Client: My target is the sensory transduction protein regX3, from Bacillota: MKELLSRVNALIRRAYGQTEDKQLSFGGIVINTATRTVTRNGEKVMLAQREFDLLVYLCRNRNTAIPKEKLLSEVWGAFSEVEPSTLTVHIRWLREKLEDDPASPKYIKTVWRLGYMLEVDE

My starting nanobody is: EVQLVESGGGLVQAGGSLGLSCSASGLTSSINTMGWYRQAPGKQREFVARILIVGLTKYADTVKGRFTISRDNAKNTVYLQMNSLKPEDTAVYYCSSKSIGSPRYWGQGTLVTVSS

Structure prediction before any mutation:
């Protein structure tokens, strides 16, 4: 049962994400989803597991504001008992590691009364 | 199947106005960003404007103050009101929609020609 569900989920992820997912980049930041590595201007950036998962989810949905509840359920799981402040802290950690000025972020933006967005010029 | 259908393009004199609309169907999420891009002959497609589900807008510098984007969330329709049109605004205008968990979708485009 567990193996079958894992196979189904992997198949869905491949079909859905195939065109966008292997390597993601923005603003000198390169994310390799296969090796789970991030570089910023060529220098390795160490992210915790949930920091990486959050960054990838934002990047796959770039230029679209994502509600806090959706981010919590997609990154930490639909049945997790994680408090909303956990998301806020992880957003702060990502900004500290990836933004030139974490207090005035260029990419990882707050959308008041909704959630967060990774916004890049296209 | 996601479909974006633009309308409102045409020929207009410089200094004139034109309103575009784009109706979206088949969207997989009610939370989406809709917007407009344009492509002039021999040029790369460029950003014009986008509007978030909460109504927050962003414009290219070249159109600020002249163009206004708006949306009707109940109808999944986005509008672009273009005022004070210039010959350099001549392009095919494309509607775009990006929903959570989906790729970006594009309409077929509608031609806007601004004559001097």
């Amino acid at each position: 049962m567990k193996e079958l569900l894992s196979r189904v989920n992997a198949l869905i992820r491949r079909a859905y994400g195939q065109t966008e997912d292997k390597q993601l980049s923005f603003g000198g930041i390169v994310i390799n989803t296969a090796t789970r590595t991030v570089t910023r201007n060529g220098e390795k950036v160490m992210l915790a597991q949930r920091e990486f998962d959050l960054l990838v989810y934002l990047c796959r949905n770039r230029n679209t504001a994502i509600p806090k509840e959706k981010l919590l359920s997609e990154v930490w799981g639909a049945f997790s008992e994680v408090e909303p402040s956990t998301l806020t802290v992880h957003i702060r950690w990502l900004r500290e590691k990836l933004e030139d000025d974490p207090a005035s972020p260029k990419y990882i933006k707050t959308v008041w009364r909704l959630g967060y967005m990774l916004e890049v010029d296209e | 199947e996601v479909q974006l259908v633009e309308s409102g393009g045409g020929l207009v004199q410089a200094g004139g106005s034109l309103g575009l609309s784009c109706s979206a169907s088949g969207l997989t999420s009610s939370i989406n960003t809709m917007g407009w891009y344009r492509q002039a002959p021999g040029k790369q497609r460029e950003f014009v404007a986008r509007i978030l589900i909460v109504g927050l807008t962003k414009y290219a510098d070249t159109v600020k103050g002249r163009f206004t984007i708006s949306r009707d969330n109940a109808k999944n329709t986005v509008y672009l009101q273009m005022n004070s049109l210039k010959p350099e605004d001549t392009a095919v205008y494309y509607c775009s929609s990006k929903s959570i968990g989906s790729p970006r979708y594009w309409g077929q485009g509608t031609l806007v020609t601004v004559s001097s």

Where does it sit?

Consultant: Its binding loops meet the target loop from Asn63 to Pro67, a neighboring helix, and the strands and tail near the C-terminus. All structures and binding effects here are computed, not measured. Numbering is sequential along each chain, rather than by an antibody scheme.

Client: The first round makes the nanobody substitutions Lys58→Arg/Lys98→Pro/Gly101→Asn. What do the old residues touch?

Consultant: Lys58 in CDR2 forms a salt bridge with target Asp121, while the backbones of CDR3 residues Lys98 and Gly101 hydrogen-bond to target Thr64 and Asn61, respectively. The combination is expected to reduce affinity, and no reliable pose emerges. Proline may distort CDR3, but the three effects cannot be separated.

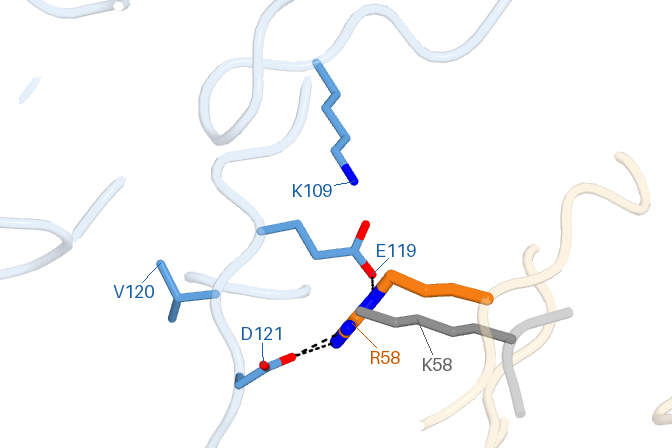
Lys58→Arg near target Lys109, Glu119 and Asp121, with the old side chain gray, the new one orange and target residues blue. Here and below, any dashes link polar atoms that lie close in one sampled model; only those that persist from model to model count as bonds in the text.

Client: What about Ser102→Leu in CDR3?

Consultant: Ser102 has no consistent partner on the target. Predicted affinity is essentially unchanged. Leucine finds no partner either, so its hydrophobic surface probably goes unused.

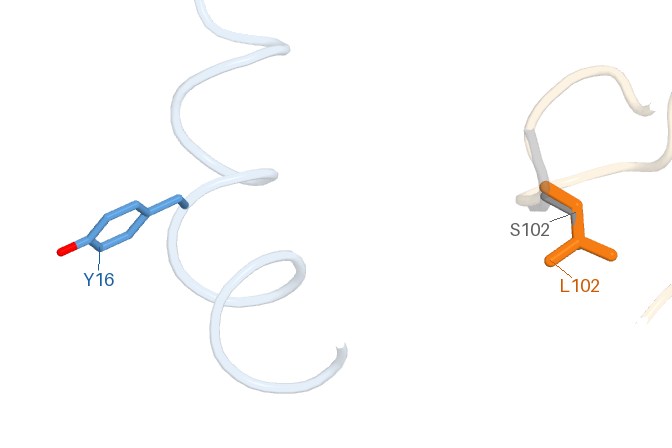
Ser102→Leu, shown with target Tyr16.

Client: And Thr33→Lys/Leu52→Ala/Ser102→Ile?

Consultant: Thr33 in CDR1 hydrogen-bonds to the backbone of target Asn63, Leu52 in CDR2 rests against target Val111 and Met117, and Ser102 is free. The modelled interface deteriorates sharply, leaving no dependable pose. Alanine plausibly sacrifices packing and lysine may fit poorly, though neither is tested alone.

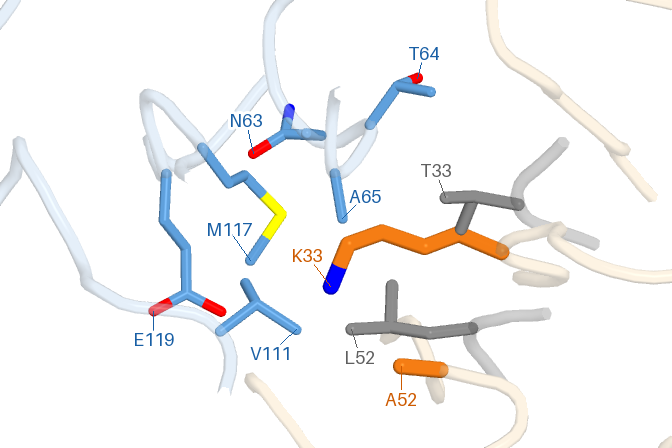
Thr33→Lys/Leu52→Ala with target Asn63, Val111 and Met117.

Client: How does Arg104→Tyr fare?

Consultant: Arg104 in CDR3 pairs with target Glu122. The calculation has no real preference between the two versions. Tyrosine instead lies against target Asn63 and hydrogen-bonds to it, apparently an even trade for the salt bridge.

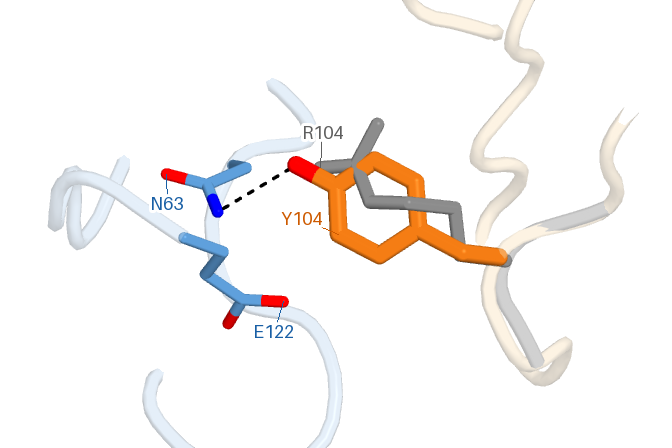
Arg104→Tyr with target Asn63 and Glu122, the old binder overlaid on the new pose.

Client: Suppose we make Thr33→Tyr.

Consultant: That replaces the threonine bonded to the target's Asn63 backbone. Predicted affinity holds about level. The ring packs against Asn63, while nanobody Asn32 meets target Thr64 and nanobody Lys58 pairs with target Glu119. These contacts may offset the missing hydrogen bond.

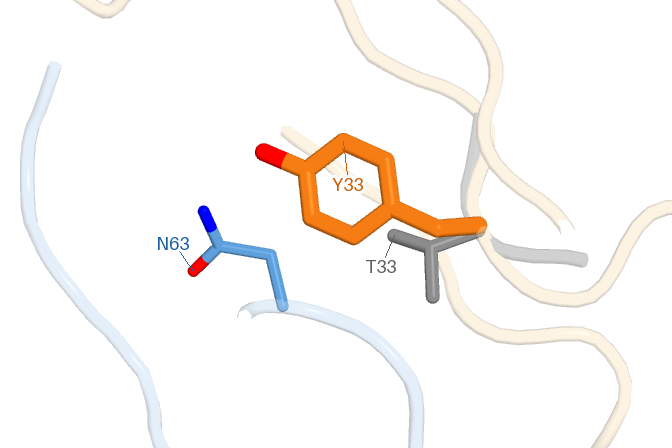
Thr33→Tyr with target Asn63, the old binder overlaid on the new pose.

Client: What happens next door, with Asn32→Leu?

Consultant: In the current lead, still the starting design, Asn32 makes no lasting target contact. The variant is expected to be a weaker binder, and its placement is uncertain. The contacts do not explain this; asparagine might help shape CDR1.

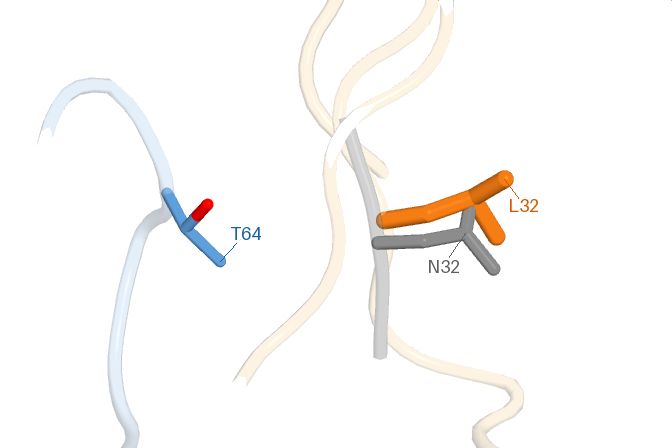
Asn32→Leu, shown with target Thr64.

Client: What does Gly101→Asp do?

Consultant: Gly101 offers only its backbone hydrogen bond to target Asn61. This substitution is expected to enhance affinity, and it becomes the current lead. Aspartate keeps that bond, hydrogen-bonds to target Tyr57 and Asn61, packs against Tyr57 and forms a salt bridge with target Lys70. Nanobody Lys98, Pro103 and Tyr105 also gain contacts. A short polar side chain seems to suit this cluster of hydrogen-bond donors, despite the like charge of target Glu74 nearby.

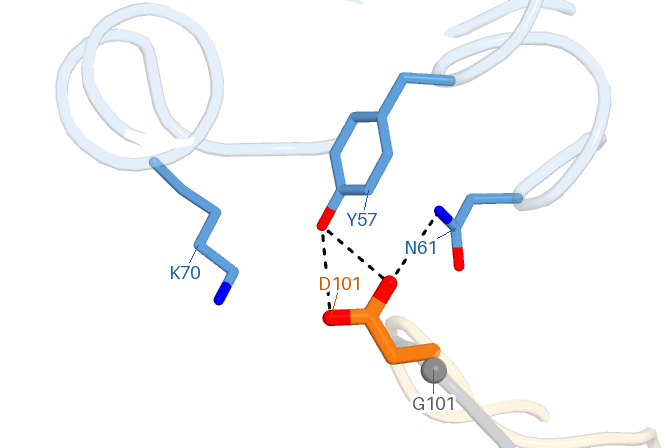
Gly101→Asp with target Tyr57, Asn61 and Lys70, the old binder overlaid on the new pose.

Client: With Asp101 in place, what about Leu52→Tyr?

Consultant: Leu52 sits against target Val111 and Met117. The modelled interface improves, so Tyr52 joins the current lead. It packs against target Asn63, Met117 and Glu119, and hydrogen-bonds to Glu119. A ring with a hydroxyl probably suits this partly nonpolar, partly polar surface.

Its neighbors adjust too. Nanobody Arg50 trades its salt bridge with target Glu119 for contact with Asn63, and framework Phe47 reaches target Glu122. Nanobody Val54 and Lys58 let go of target Leu114 and Asp121, respectively.

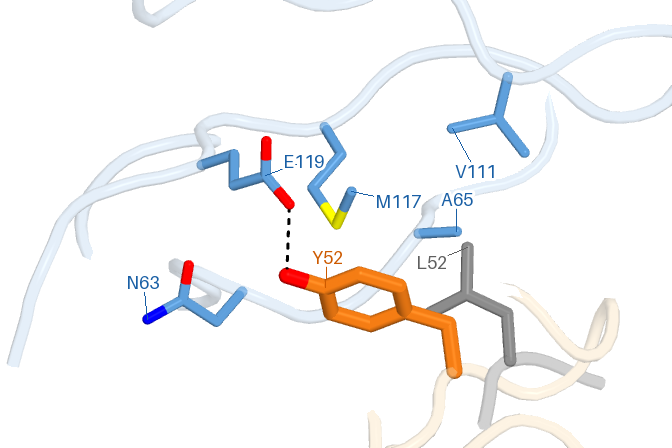
Leu52→Tyr with target Asn63, Val111, Met117 and Glu119.

Client: How about Ser30→Glu/Tyr52→Leu/Asp101→Gly?

Consultant: Ser30 in CDR1 has no regular partner, whereas Tyr52 and Asp101 hold the two patches just described. Predicted affinity decreases steeply. The pose shifts, Leu52 and Gly101 resume their starting contacts, and Glu30 engages nothing. Undoing both earlier gains is the likely cause, although a cost from Glu30 cannot be excluded.

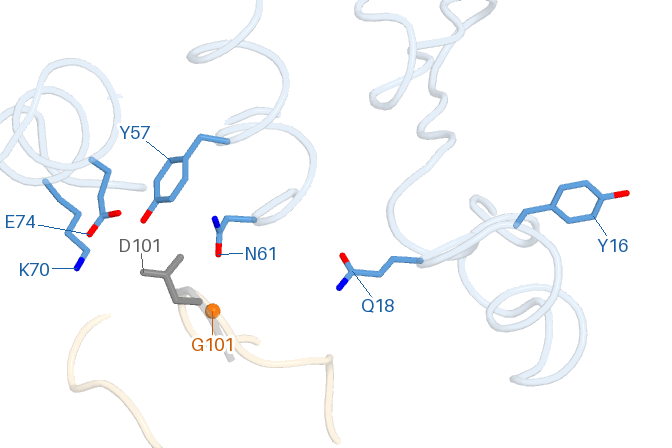
Asp101→Gly with target Tyr57, Asn61, Lys70 and Glu74.

Client: And Thr33→Gln?

Consultant: In the current lead, Thr33 still bonds to the backbone of target Asn63. The change is strongly disfavored by the calculation, even though glutamine makes that bond too. Nanobody Arg50 loses hydrogen bonds to target Asn63 and Val120, and Phe47 leaves target Glu122, while a few contacts form elsewhere. Accommodating glutamine may disturb the neighboring network, so keeping a residue's own bond is no guarantee.

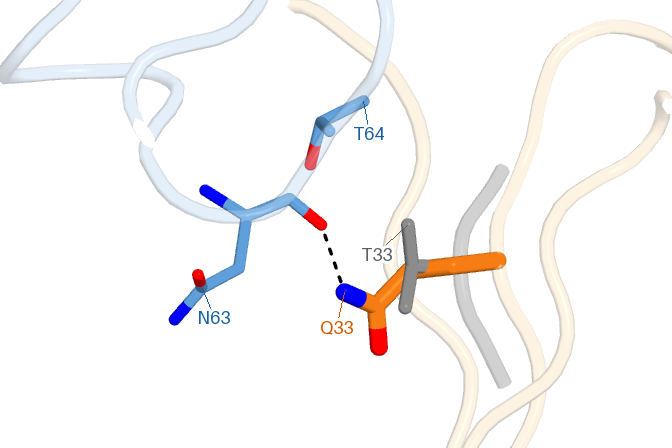
Thr33→Gln with target Asn63 and Thr64.

Client: What comes of Arg50→Ser?

Consultant: Arg50 in CDR2 packs against and hydrogen-bonds to target Asn63, bonds to the Val120 backbone and forms a salt bridge with Glu122. The serine variant is expected to be a much weaker binder, with no trustworthy pose. Serine presumably lacks both the reach and the charge to tie the target's loop to its acidic tail.

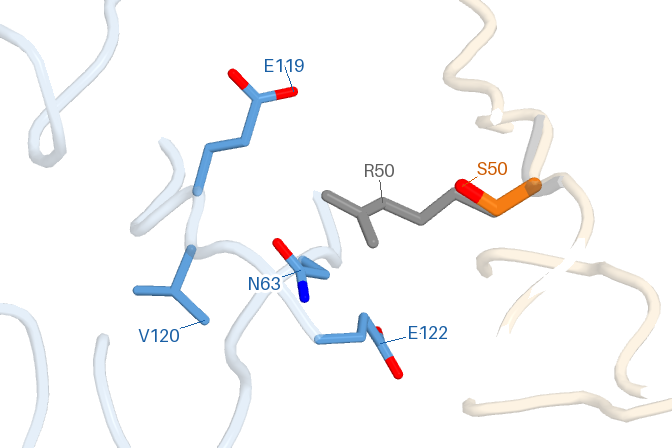
Arg50→Ser with target Asn63, Glu119, Val120 and Glu122, the variant overlaid on the earlier pose.

Client: What of Arg50→Tyr/Ile100→His/Pro103→Leu?

Consultant: Besides Arg50's network, this alters two CDR3 contacts: Ile100 against target Ile66, and Pro103 against target Gly17. The set is expected to reduce affinity greatly, and the pose is unresolved. Losing arginine could suffice, given the serine result, so the separate effects of histidine and leucine remain unknown.

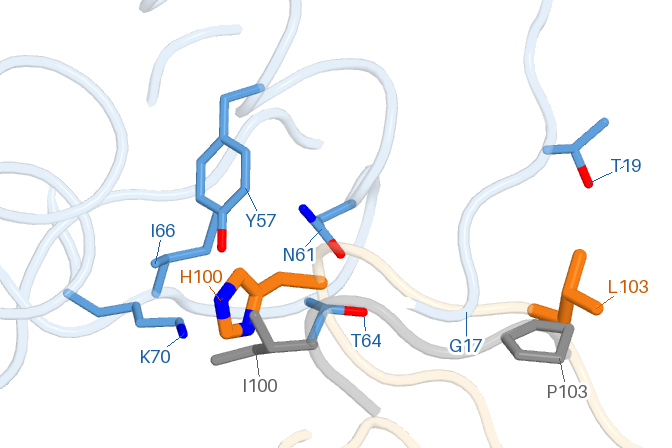
Ile100→His/Pro103→Leu with target Gly17, Thr64 and Ile66, the variant overlaid on the earlier pose.

Client: Where does Tyr52→Thr leave us?

Consultant: Tyr52 spans target Asn63, Met117 and Glu119. Predicted affinity decreases. Threonine touches only Met117, and nanobody Leu56 takes over from Val54 against target Val111. Threonine has a hydroxyl too, but is probably too short to reach Glu119 or cover the same surface.

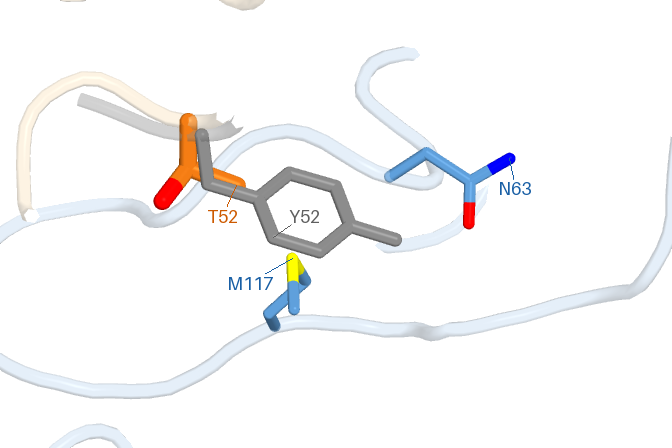
Tyr52→Thr with target Asn63 and Met117, the old binder overlaid on the new pose.

Client: And Thr33→Ser/Arg50→Glu/Ser102→Ala?

Consultant: Thr33 and Arg50 both hold target Asn63, Arg50 also grips the tail, and Ser102 only grazes target Tyr16 and Gly17. The modelled interface deteriorates badly. In a shifted pose, Ser33 has no stable contact, Glu50 merely brushes Asn63 and Ala102 brushes target Asn61. Nanobody Ile31 and Tyr37 lose target Pro67 and Glu122, respectively. Reversing the charge beside an acidic tail is the likeliest culprit, though it is not isolated here.

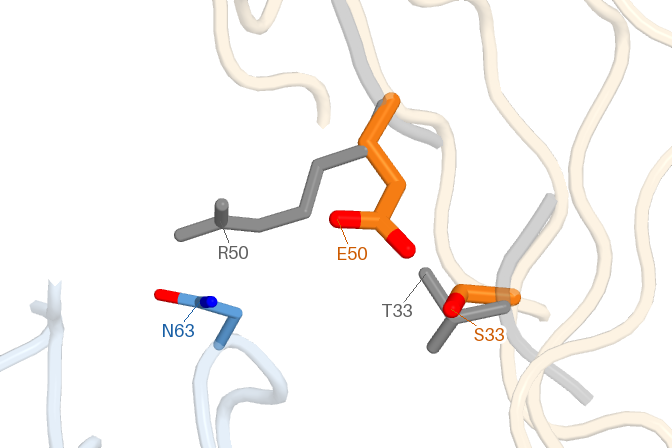
Arg50→Glu/Thr33→Ser with target Asn63, the old binder overlaid on the new pose.

Client: What does the calculation make of Thr33→Ile?

Consultant: Threonine's hydrogen bond to the target's Asn63 backbone is again at stake. Isoleucine is heavily disfavored, and no convincing pose is found. It is branched like threonine but has no hydroxyl, so it may leave that backbone unpartnered without supplying the packing that tyrosine offers.

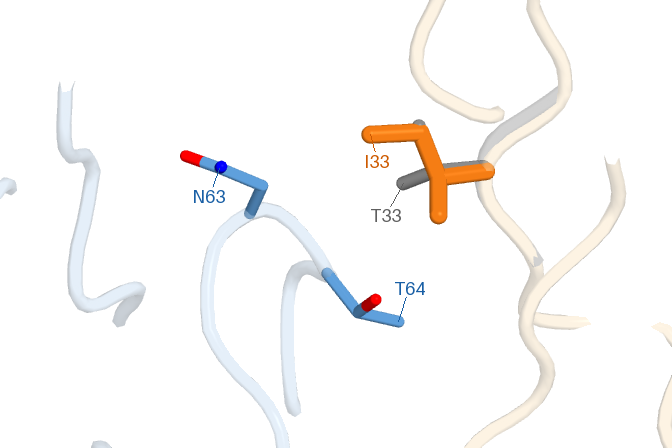
Thr33→Ile with target Asn63 and Thr64, the variant overlaid on the earlier pose.

Client: How about Thr33→Tyr/Ser99→Ala/Asp101→Asn?

Consultant: Thr33 bonds to target Asn63, Ser99 in CDR3 lightly touches target Asn61 and Thr64, and Asp101 engages target Tyr57, Asn61 and Lys70. Predicted affinity stays about the same, and the current lead is kept. Tyr33 packs against Asn63 and Thr64, while Ala99 has no steady partner. Asn101 bonds to Tyr57 and Asn61, with neither the Lys70 salt bridge nor the like charge near Glu74. Hydrogen bonding may therefore matter more than charge there, although other contacts also rearrange and could mask a loss.

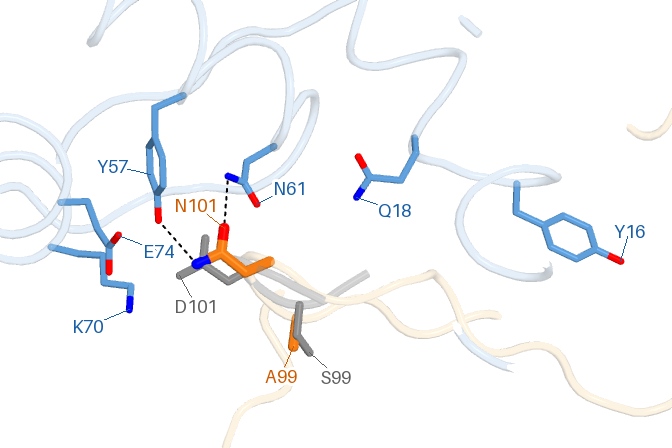
Asp101→Asn/Ser99→Ala with target Tyr57, Asn61, Lys70 and Glu74.

Client: What about Lys58→Arg/Ser99→Gly/Arg104→Gln?

Consultant: Lys58 now pairs with target Glu119, Ser99 skims target Asn61 and Thr64, and Arg104 only just reaches target Glu122. The trio is favored by the calculation and becomes the current lead. Arg58 keeps the Glu119 salt bridge, though close to the positive target Lys109. Gly99 touches as lightly as serine, and Gln104 has no fixed partner. Meanwhile, nanobody Arg50 gains a salt bridge with Glu119, and Asp101 a hydrogen bond to Asn61. Those indirect gains may explain the result, but no single substitution can take the credit.

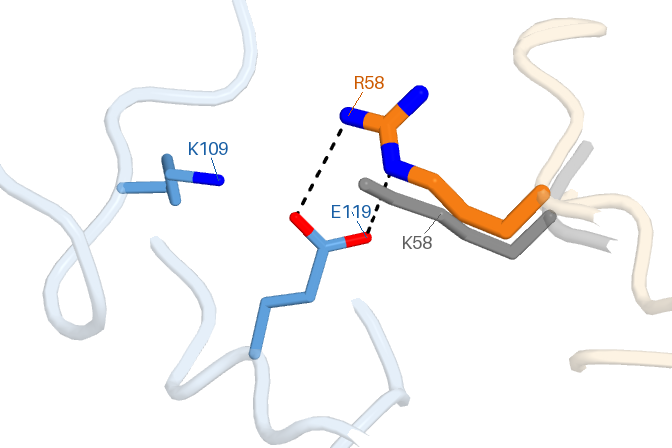
Lys58→Arg with target Lys109 and Glu119.

Client: Which design comes out best overall?

Consultant: That one, carrying Leu52→Tyr/Lys58→Arg/Ser99→Gly/Gly101→Asp/Arg104→Gln. It is expected to be a far stronger binder than the starting design, and its interface is modelled with confidence.

Its sequence is: EVQLVESGGGLVQAGGSLGLSCSASGLTSSINTMGWYRQAPGKQREFVARIYIVGLTRYADTVKGRFTISRDNAKNTVYLQMNSLKPEDTAVYYCSSKGIDSPQYWGQGTLVTVSS

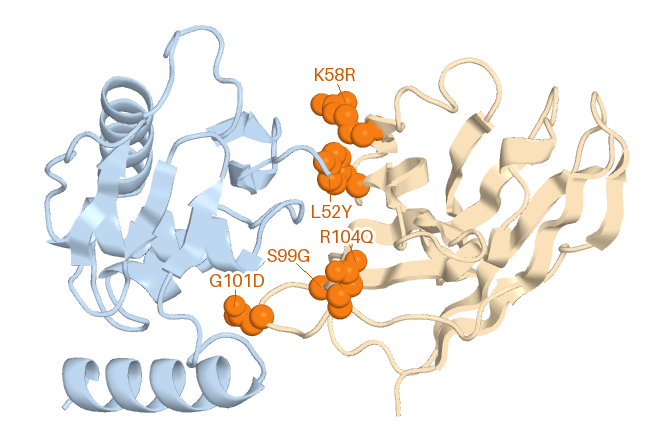
The final complex, with the target pale blue, the binder pale orange and side chains that differ from the start as orange spheres.

Client: So what does this target want from a binder?

Consultant: The predictions favor positive charge facing the target's acidic tail. Nanobody Arg50 pairs with target Glu119 and Glu122 and bonds to the Val120 backbone, supported by Arg58 at Glu119 and framework Tyr37 and Phe47 at Glu122. At nanobody position 52 they favor tyrosine, which covers target Met117 and Asn63 while bonding to Glu119. At 101 they favor a short polar side chain for target Tyr57 and Asn61: aspartate, or possibly asparagine.

Position 33 suits threonine against the target's Asn63 backbone, with tyrosine tolerated. Nanobody Ile31, Val54 and Ile100 provide nonpolar packing against target Pro67, Val111 and Ile66, respectively, though none is tested alone. Positions 102 and 104 appear more forgiving.

The calculations argue against replacing Arg50, shrinking Tyr52, returning to glycine at 101, and placing glutamine or isoleucine at 33 or leucine at 32.